# Side-chain replacements in a nanobody against a DUF1858 domain protein

The target was a DUF1858 domain-containing protein from Mesoaciditogaceae.

Target sequence: MKKIDPIDENTTIKEILDKDPSLQSELLKLGFNTCCAKMQTIKNFAQEKQIDVRKAMEVLNTKIEEINEVNEILEEGM

Starting nanobody, numbered sequentially along the chain: QVQLQESGGGLVQPGGSLRLSCAASGTGIKMRLMGWYRQAPGKERELVASILSNGKTIYAESVEGRFTISRDNVKNTLYLQMNSLKPEDTAMYYCRDIKTKSWGQGTQVTVSS

Computed backbone of the complex, before any changes:
């Protein structure tokens, strides 16, 4: 599996969705729209919806690191 | 380079408990991807439990509900609490720092009826 790079505030919703399927559910839990505003950056969407972008990026990047670590365990053990 | 030393293995009856320890030196294990592996004679080494950098734990299906991985960042020590031990758990148990691919020397666990 390919290692997934962390996001920054200029990353678009589409770019996040393209990284891994599990990030869609994380985005939805945080209040992001995954259907109709994919070309917005995470910063611009968060400002429009009054979502704390710093917290959202922390949650998403923590999940990205978790995905990478799980994949490393599977590659090593398998 | 991290150095790992396991202890706490031994002979135990089925249904018994053991707590394995893995002392780390050279560098800290705080927020590191760590794991316990085991290898029975004539079998391939398998993952038993892992603790992720964010603190989440992953267990092999065969040990889930019976084993608990944890770490003490102050003592720089990784633990494996093994409860409800079965003869199938007999193996050499190894501590590992997965990112650096470092292994300990192993500690023997024997569960005899």
């Amino acid at each position: 599996m390919k290692k997934i790079d962390p996001i920054d505030e200029n990353t678009t919703i589409k770019e996040i969705l393209d990284k891994d399927p599990s990030l869609q559910s994380e985005l939805l839990k945080l209040g992001f729209n995954t259907c109709c505003a994919k070309m917005q950056t995470i910063k611009n969407f968060a400002q429009e919806k009054q979502i704390d972008v710093r917290k959202a990026m922390e949650v998403l990047n923590t999940k990205i690191e978790e995905i990478n670590e799980v994949n490393e365990i599977l590659e090593e053990g398998m | 380079q991290v150095q790992l030393q396991e202890s706490g293995g031994g002979l135990v009856q089925p249904g018994g408990s053991l707590r394995l320890s893995c002392a780390a030196s050279g560098t800290g294990i705080k927020m590191r991807l760590m794991g316990w592996y085991r290898q029975a004679p004539g079998k391939e080494r398998e993952l038993v439990a892992s603790i992720l950098s964010n603190g989440k734990t992953i267990y092999a299906e065969s040990v889930e509900g019976r084993f608990t991985i944890s770490r003490d960042n102050v003592k720089n020590t990784l633990y494996l609490q093994m409860n409800s031990l079965k003869p199938e758990d007999t193996a050499m148990y190894y501590c590992r720092d997965i990112k650096t691919k470092s292994w300990g020397q192993g500690t023997q666990v024997t569960v005899s009826s």

All structures and binding changes described here were computational predictions, and none was measured.

## CDR3 and the centre of the interface

The mutant with K to S at position 99 was predicted to bind the target much as the parent sequence did. In CDR3, K99 had rested against target E72 and formed a salt bridge with it, whereas the short, neutral serine only grazed that glutamate. This ion pair therefore seemed dispensable. The parent sequence was retained.

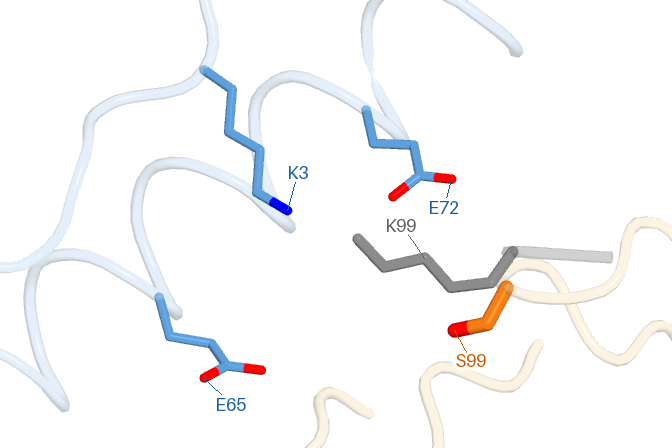
K to S at position 99 beside target K3, E65 and E72, with the old side chain in gray, the new one in orange and target residues in blue. Throughout, dashed lines are the polar contacts of just the one model drawn; the description keeps to bonds found in a majority of the models.

A mutant combining L to Y at position 52 with I to N at position 98 was expected to fall far behind the parent sequence if tested, and was dropped. L52 in CDR2 had lightly brushed target E66, E69, V70 and I73, while I98 in CDR3 had lain against target E72. The mutant could not be placed reliably on the target. Crowding by tyrosine and loss of the isoleucine packing were both plausible causes.

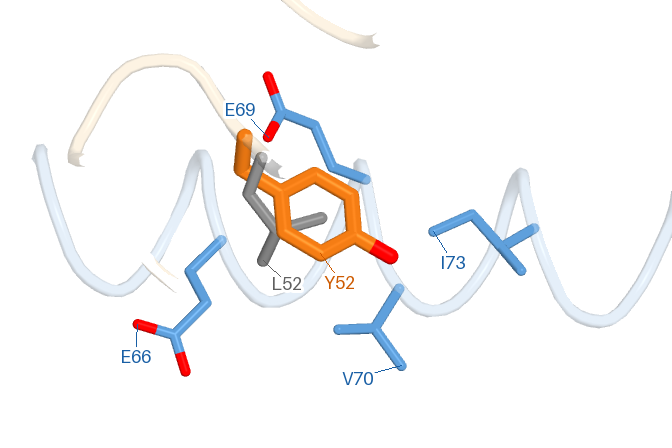
L to Y at position 52, overlaid on the parent pose, with target E66, E69, V70 and I73.

Replacing L with N at position 33, S with M at position 50 and S with N at position 53 made predicted binding far worse. L33 in CDR1 had covered target E69 and I73. In CDR2, S50 had scarcely reached target I73, and S53 had hydrogen-bonded to target E69 through backbone and side chain. No dependable binding geometry emerged, so no single replacement could be blamed, and none was kept.

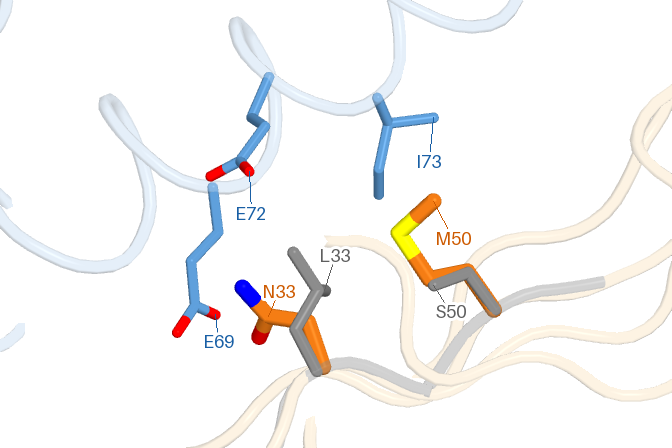
L to N at position 33 and S to M at position 50, overlaid on the parent pose, with target E69, E72 and I73.

The mutant with R to K at position 96 was modelled to bind as avidly as the parent sequence. Lysine preserved the salt bridge that this CDR3 arginine had made with target E76, and also packed against the glutamate. Either positive side chain apparently served, and R96 stayed.

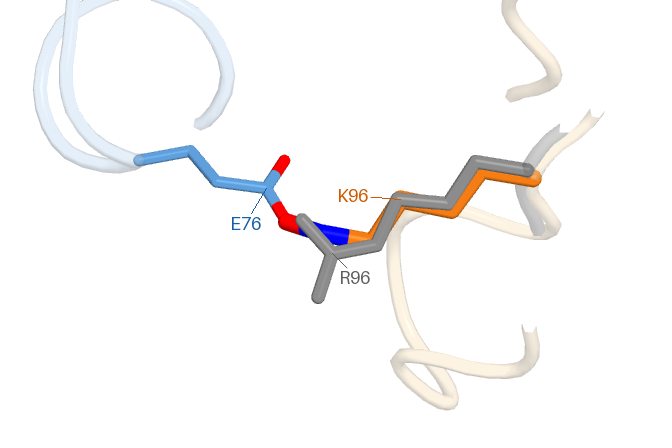
R to K at position 96 with target E76.

## CDR2 near target E66 and the neighbouring CDR1

If tested, N to T at position 54 was expected to come out level with the parent sequence. Threonine maintained the asparagine's hydrogen bond to target E66 and added some packing there. Nearby, however, binder K56 lost both its packing and its salt bridge with that glutamate. Gains and losses may have cancelled, and the replacement was not adopted.

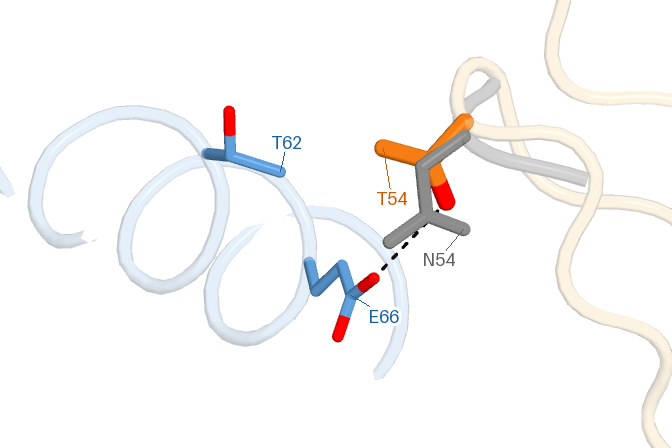
N to T at position 54 with target T62 and E66.

Replacing G with I at position 28, N with I at position 54 and I with M at position 58 left predicted binding essentially unchanged. Position 28 in CDR1 made no lasting target contact with either residue. I54 traded the hydrogen bond to target E66 for packing, and the longer M58 settled onto target V70 and I73, which isoleucine had only skimmed. Binder S50 and L52 also closed on target I73, while K56 stopped packing against target E66. The contacts did not explain why the added nonpolar packing brought no benefit. The parent sequence stood.

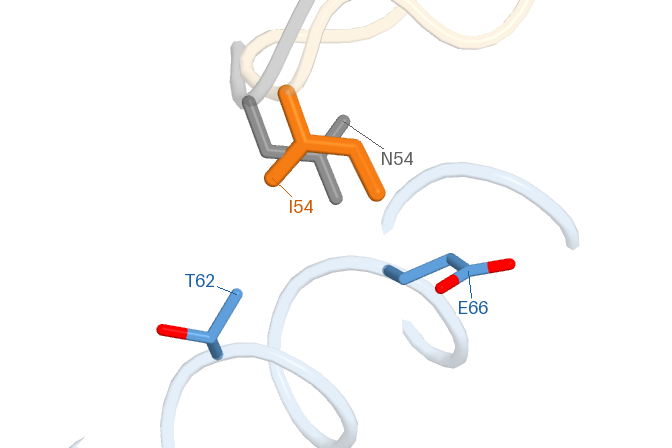
N to I at position 54 with target T62 and E66.

The mutant with L to A at position 33 was computed to bind about as well as the parent sequence. Alanine still touched target E69 but no longer covered I73, and the binder shifted. Its S50 moved onto target I73 and its L52 onto target E66, while framework Y37 exchanged a hydrogen bond to target E76 for one to the backbone of I73. This rearrangement may have compensated for the smaller side chain. L33 was retained.

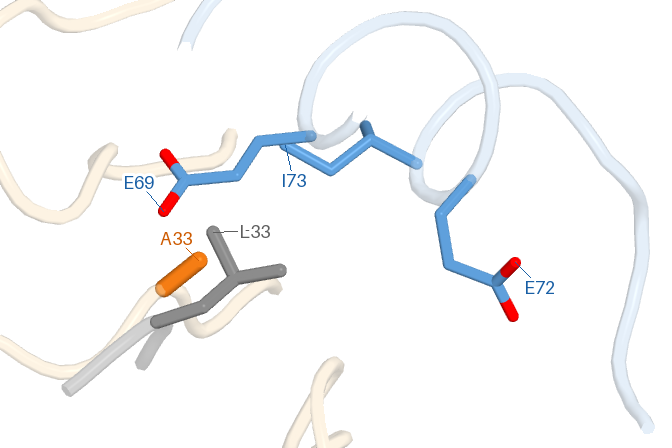
L to A at position 33 with target E69, E72 and I73.

A mutant carrying N to R at position 54 and I to L at position 58 was expected to tie with the parent sequence. R54 formed a salt bridge with target E65 in place of the hydrogen bond to E66, and binder S53 gained a hydrogen bond to target E65. Leucine, like isoleucine, hardly reached target V70 and I73. Changing polar partners along this acidic surface evidently offered little, and neither replacement was carried forward.

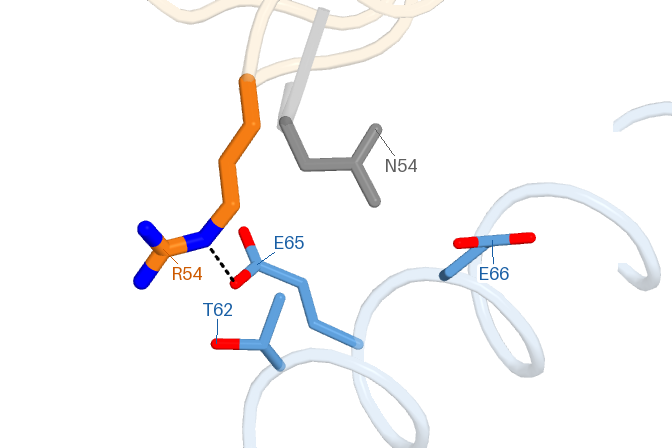
N to R at position 54 with target T62, E65 and E66.

## Residues around target E69

Replacing S with Y at position 53 and R with M at position 96 made the binder plainly worse in predicted binding. Tyrosine put a large ring where serine had hydrogen-bonded to target E69, and methionine removed the charge that had paired with target E76. The mutant's placement was too uncertain to reveal new contacts, and it was discarded.

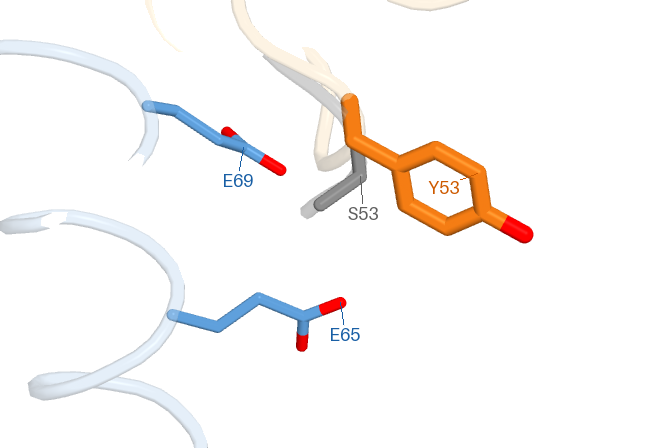
S to Y at position 53 with target E65 and E69.

The mutant with S to R at position 53 alone was predicted to bind less avidly than the parent sequence. Although arginine complemented the surrounding target glutamates in charge, no reliable complex was obtained. The close hydrogen bonding to target E69 probably required a compact side chain, for which a long cation was no substitute. S53 was kept.

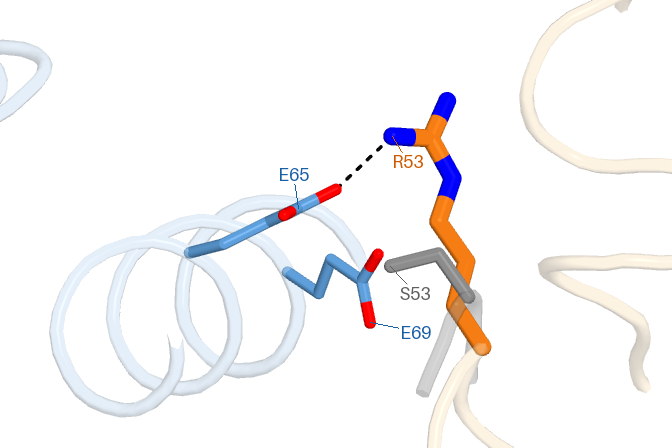
S to R at position 53 with target E65 and E69.

If tested, L to F at position 33 together with Y to R at position 59 was expected to come out ahead of the parent sequence. The phenylalanine ring kept the leucine's contacts with target E69 and I73 and extended to E72, and binder R32 gained a salt bridge with target E65. Position 59 in CDR2 had no persistent target contact before or after. Broader packing was a plausible explanation, but the added positive charge might also have helped near an acidic surface. This mutant became the parent sequence.

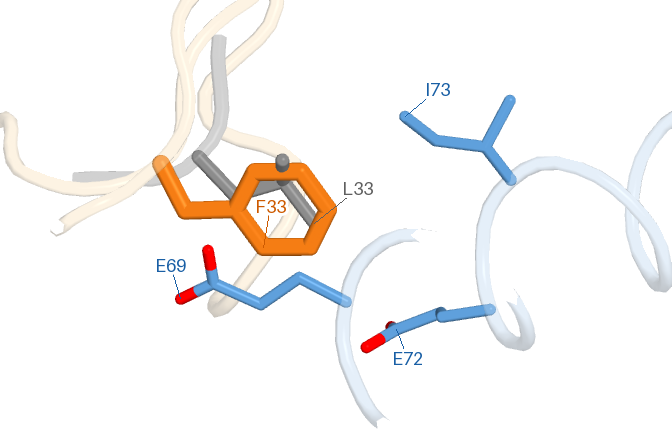
L to F at position 33 with target E69, E72 and I73.

Replacing F with H at position 33 and I with D at position 98 made modelled binding far worse. The smaller, more polar histidine stayed on target E69 and I73 but lost E72. I98 had lain loosely beside target E72, I73 and E76, and aspartate, which grazed only E72 and I73, brought a probably unfavourable negative charge to this acidic region. Binder R32 and Y37 lost their bonds to target E65 and E76, respectively. New packing of binder L47 on target I73 and a salt bridge from binder K101 to target E76 evidently did not compensate. The mutant was set aside.

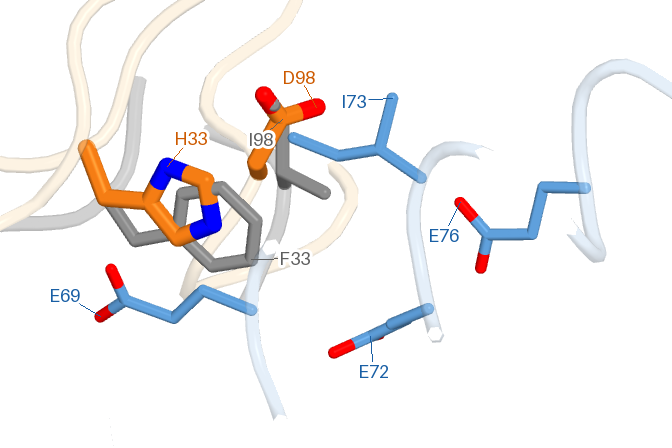
F to H at position 33 and I to D at position 98 with target E69, E72, I73 and E76.

The mutant with F to H at position 33, L to A at position 52 and N to E at position 54 was predicted to bind far less avidly than the parent sequence, and was not pursued. It had no trustworthy bound arrangement. Reduced nonpolar surface at positions 33 and 52 could have loosened the fit around target I73, and glutamate at position 54 could have repelled target E66, the asparagine's former partner.

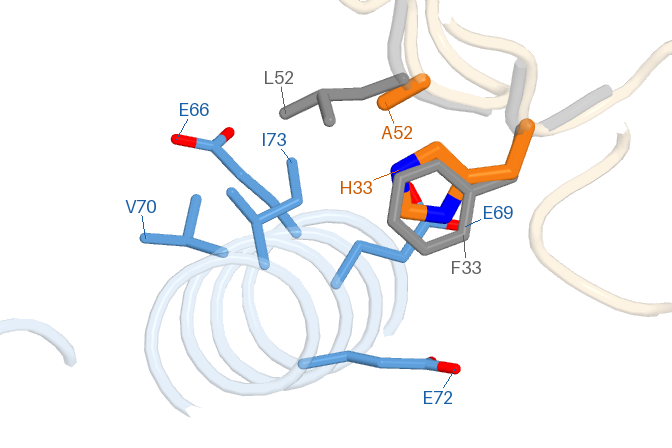
F to H at position 33 and L to A at position 52, overlaid on the parent pose, with target E66, E69, V70, E72 and I73.

## The CDR loops along the acidic helix

If tested, I to K at position 98 was expected to outperform the parent sequence. Isoleucine had made only marginal contact with target E72, I73 and E76, whereas lysine formed a salt bridge with E76. The adjacent binder K99 also gained one with target E65. Because this replacement was made alone, the predicted gain could be assigned to it, most likely through charge complementarity. The mutant became the parent sequence.

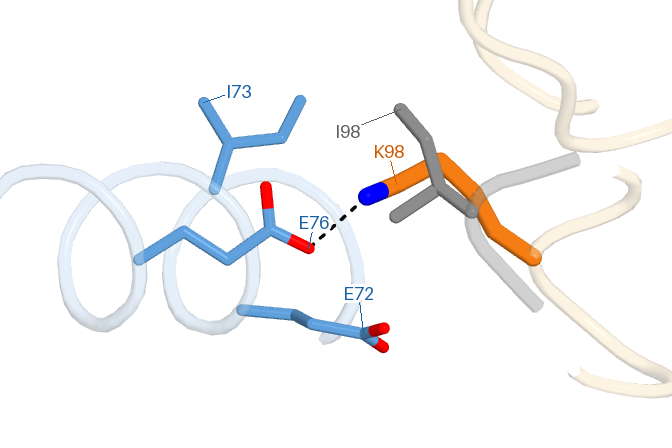
I to K at position 98 with target E72, I73 and E76.

Replacing F with L at position 33, S with T at position 53 and K with R at position 56 greatly weakened predicted binding. Leucine withdrew the ring that had spanned target E69, E72 and I73. Threonine kept a hydroxyl for target E69, and arginine kept the charge that had paired with target E66 while lying close to the like-charged target K63. No credible complex was found, and the former contacts did not explain so large an effect from such conservative replacements. None was kept.

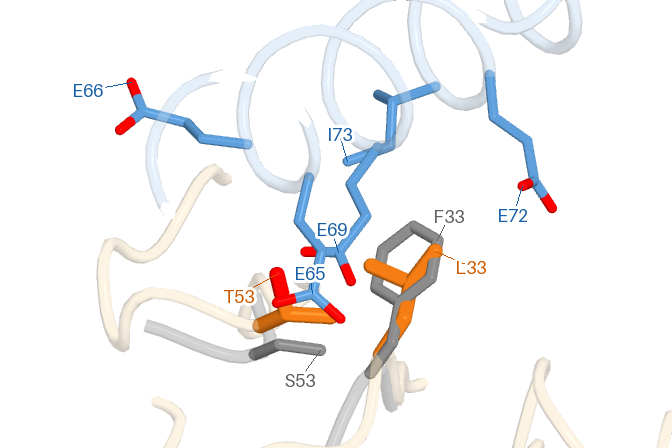
F to L at position 33 and S to T at position 53, overlaid on the parent pose, with target E65, E66, E69, E72 and I73.

The mutant with S to T at position 53, N to I at position 54 and I to M at position 58 was computed to bind more avidly than the parent sequence, and succeeded it. T53 preserved the serine's packing on target E65 and its hydrogen bonds to E69. I54 packed against target E66 instead of hydrogen-bonding to it, and M58 reached fully onto target V70 and I73. Binder S50 gained contact with target I73, and framework L47 with target E76 and M78. I54 and M58 had earlier brought no benefit alongside I28, so the gain may have depended on T53 or on the changed parent sequence.

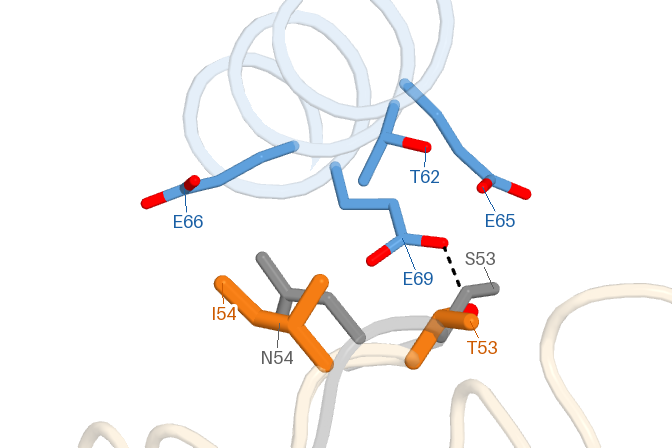
S to T at position 53 and N to I at position 54 with target T62, E65, E66 and E69.

A mutant combining L to I at position 52 with T to Y at position 53 was expected to trail the parent sequence by a wide margin. L52 had touched the target only lightly, whereas T53 had been hydrogen-bonded to target E69. The mutant's position on the target remained unresolved. Excess bulk at position 53 fitted the earlier tyrosine and arginine results, although branching at position 52 might have contributed. The parent sequence was retained.

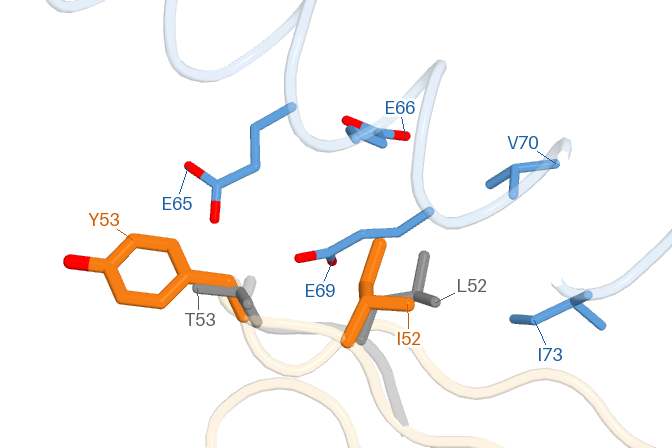
T to Y at position 53 and L to I at position 52 with target E65, E66, E69, V70 and I73.

Replacing F with I at position 33, K with V at position 56 and R with Y at position 96 made predicted binding far worse. These replacements removed the ring over target E69, E72 and I73, the salt bridge to target E66, and a positive charge that by then lay only loosely against target E76. With no reliable complex, their contributions could not be separated, and the mutant was dropped.

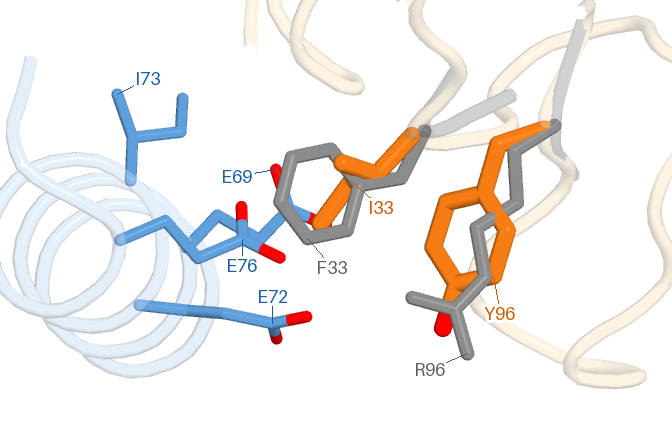
F to I at position 33 and R to Y at position 96, overlaid on the parent pose, with target E69, E72, I73 and E76.

## The complete interface

The best design carried F33, T53, I54, M58, R59 and K98 in place of the starting residues. It was predicted to bind far better than the starting nanobody, with a confidently modelled interface.

Final sequence: QVQLQESGGGLVQPGGSLRLSCAASGTGIKMRFMGWYRQAPGKERELVASILTIGKTMRAESVEGRFTISRDNVKNTLYLQMNSLKPEDTAMYYCRDKKTKSWGQGTQVTVSS

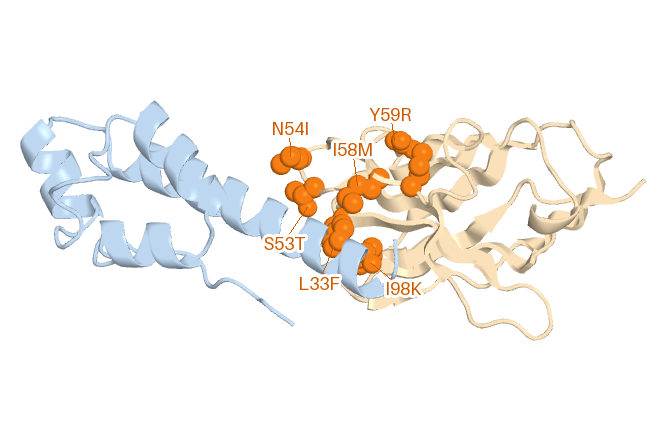
The final complex, with the target in pale blue, the binder in pale orange and side chains that differ from the start as orange spheres.

The target presented a helical face in which E65, E66, E69, E72 and E76 surrounded the nonpolar V70 and I73. The predictions favoured covering that nonpolar patch with a broad ring at binder position 33 and a long, flexible methionine at position 58, supported by L47 and S50, although neither replacement was examined alone. At position 53 they favoured a small hydroxyl side chain, serine or threonine, hydrogen-bonded to target E69. Binder Y37 supplied a hydrogen bond to target E76.

Positive charge was most clearly favoured at binder position 98, where lysine finally paired with target E72 and E76. Binder K99 paired with target E65 and E69, and binder K56 with target E66, but not every salt bridge was predicted to matter. Position 54 tolerated polar, basic and nonpolar residues. The predictions argued against bulk at position 53 and, on the weaker evidence of combined replacements, against polar residues at position 33 and acidic residues at positions 54 and 98, which faced the target's glutamates.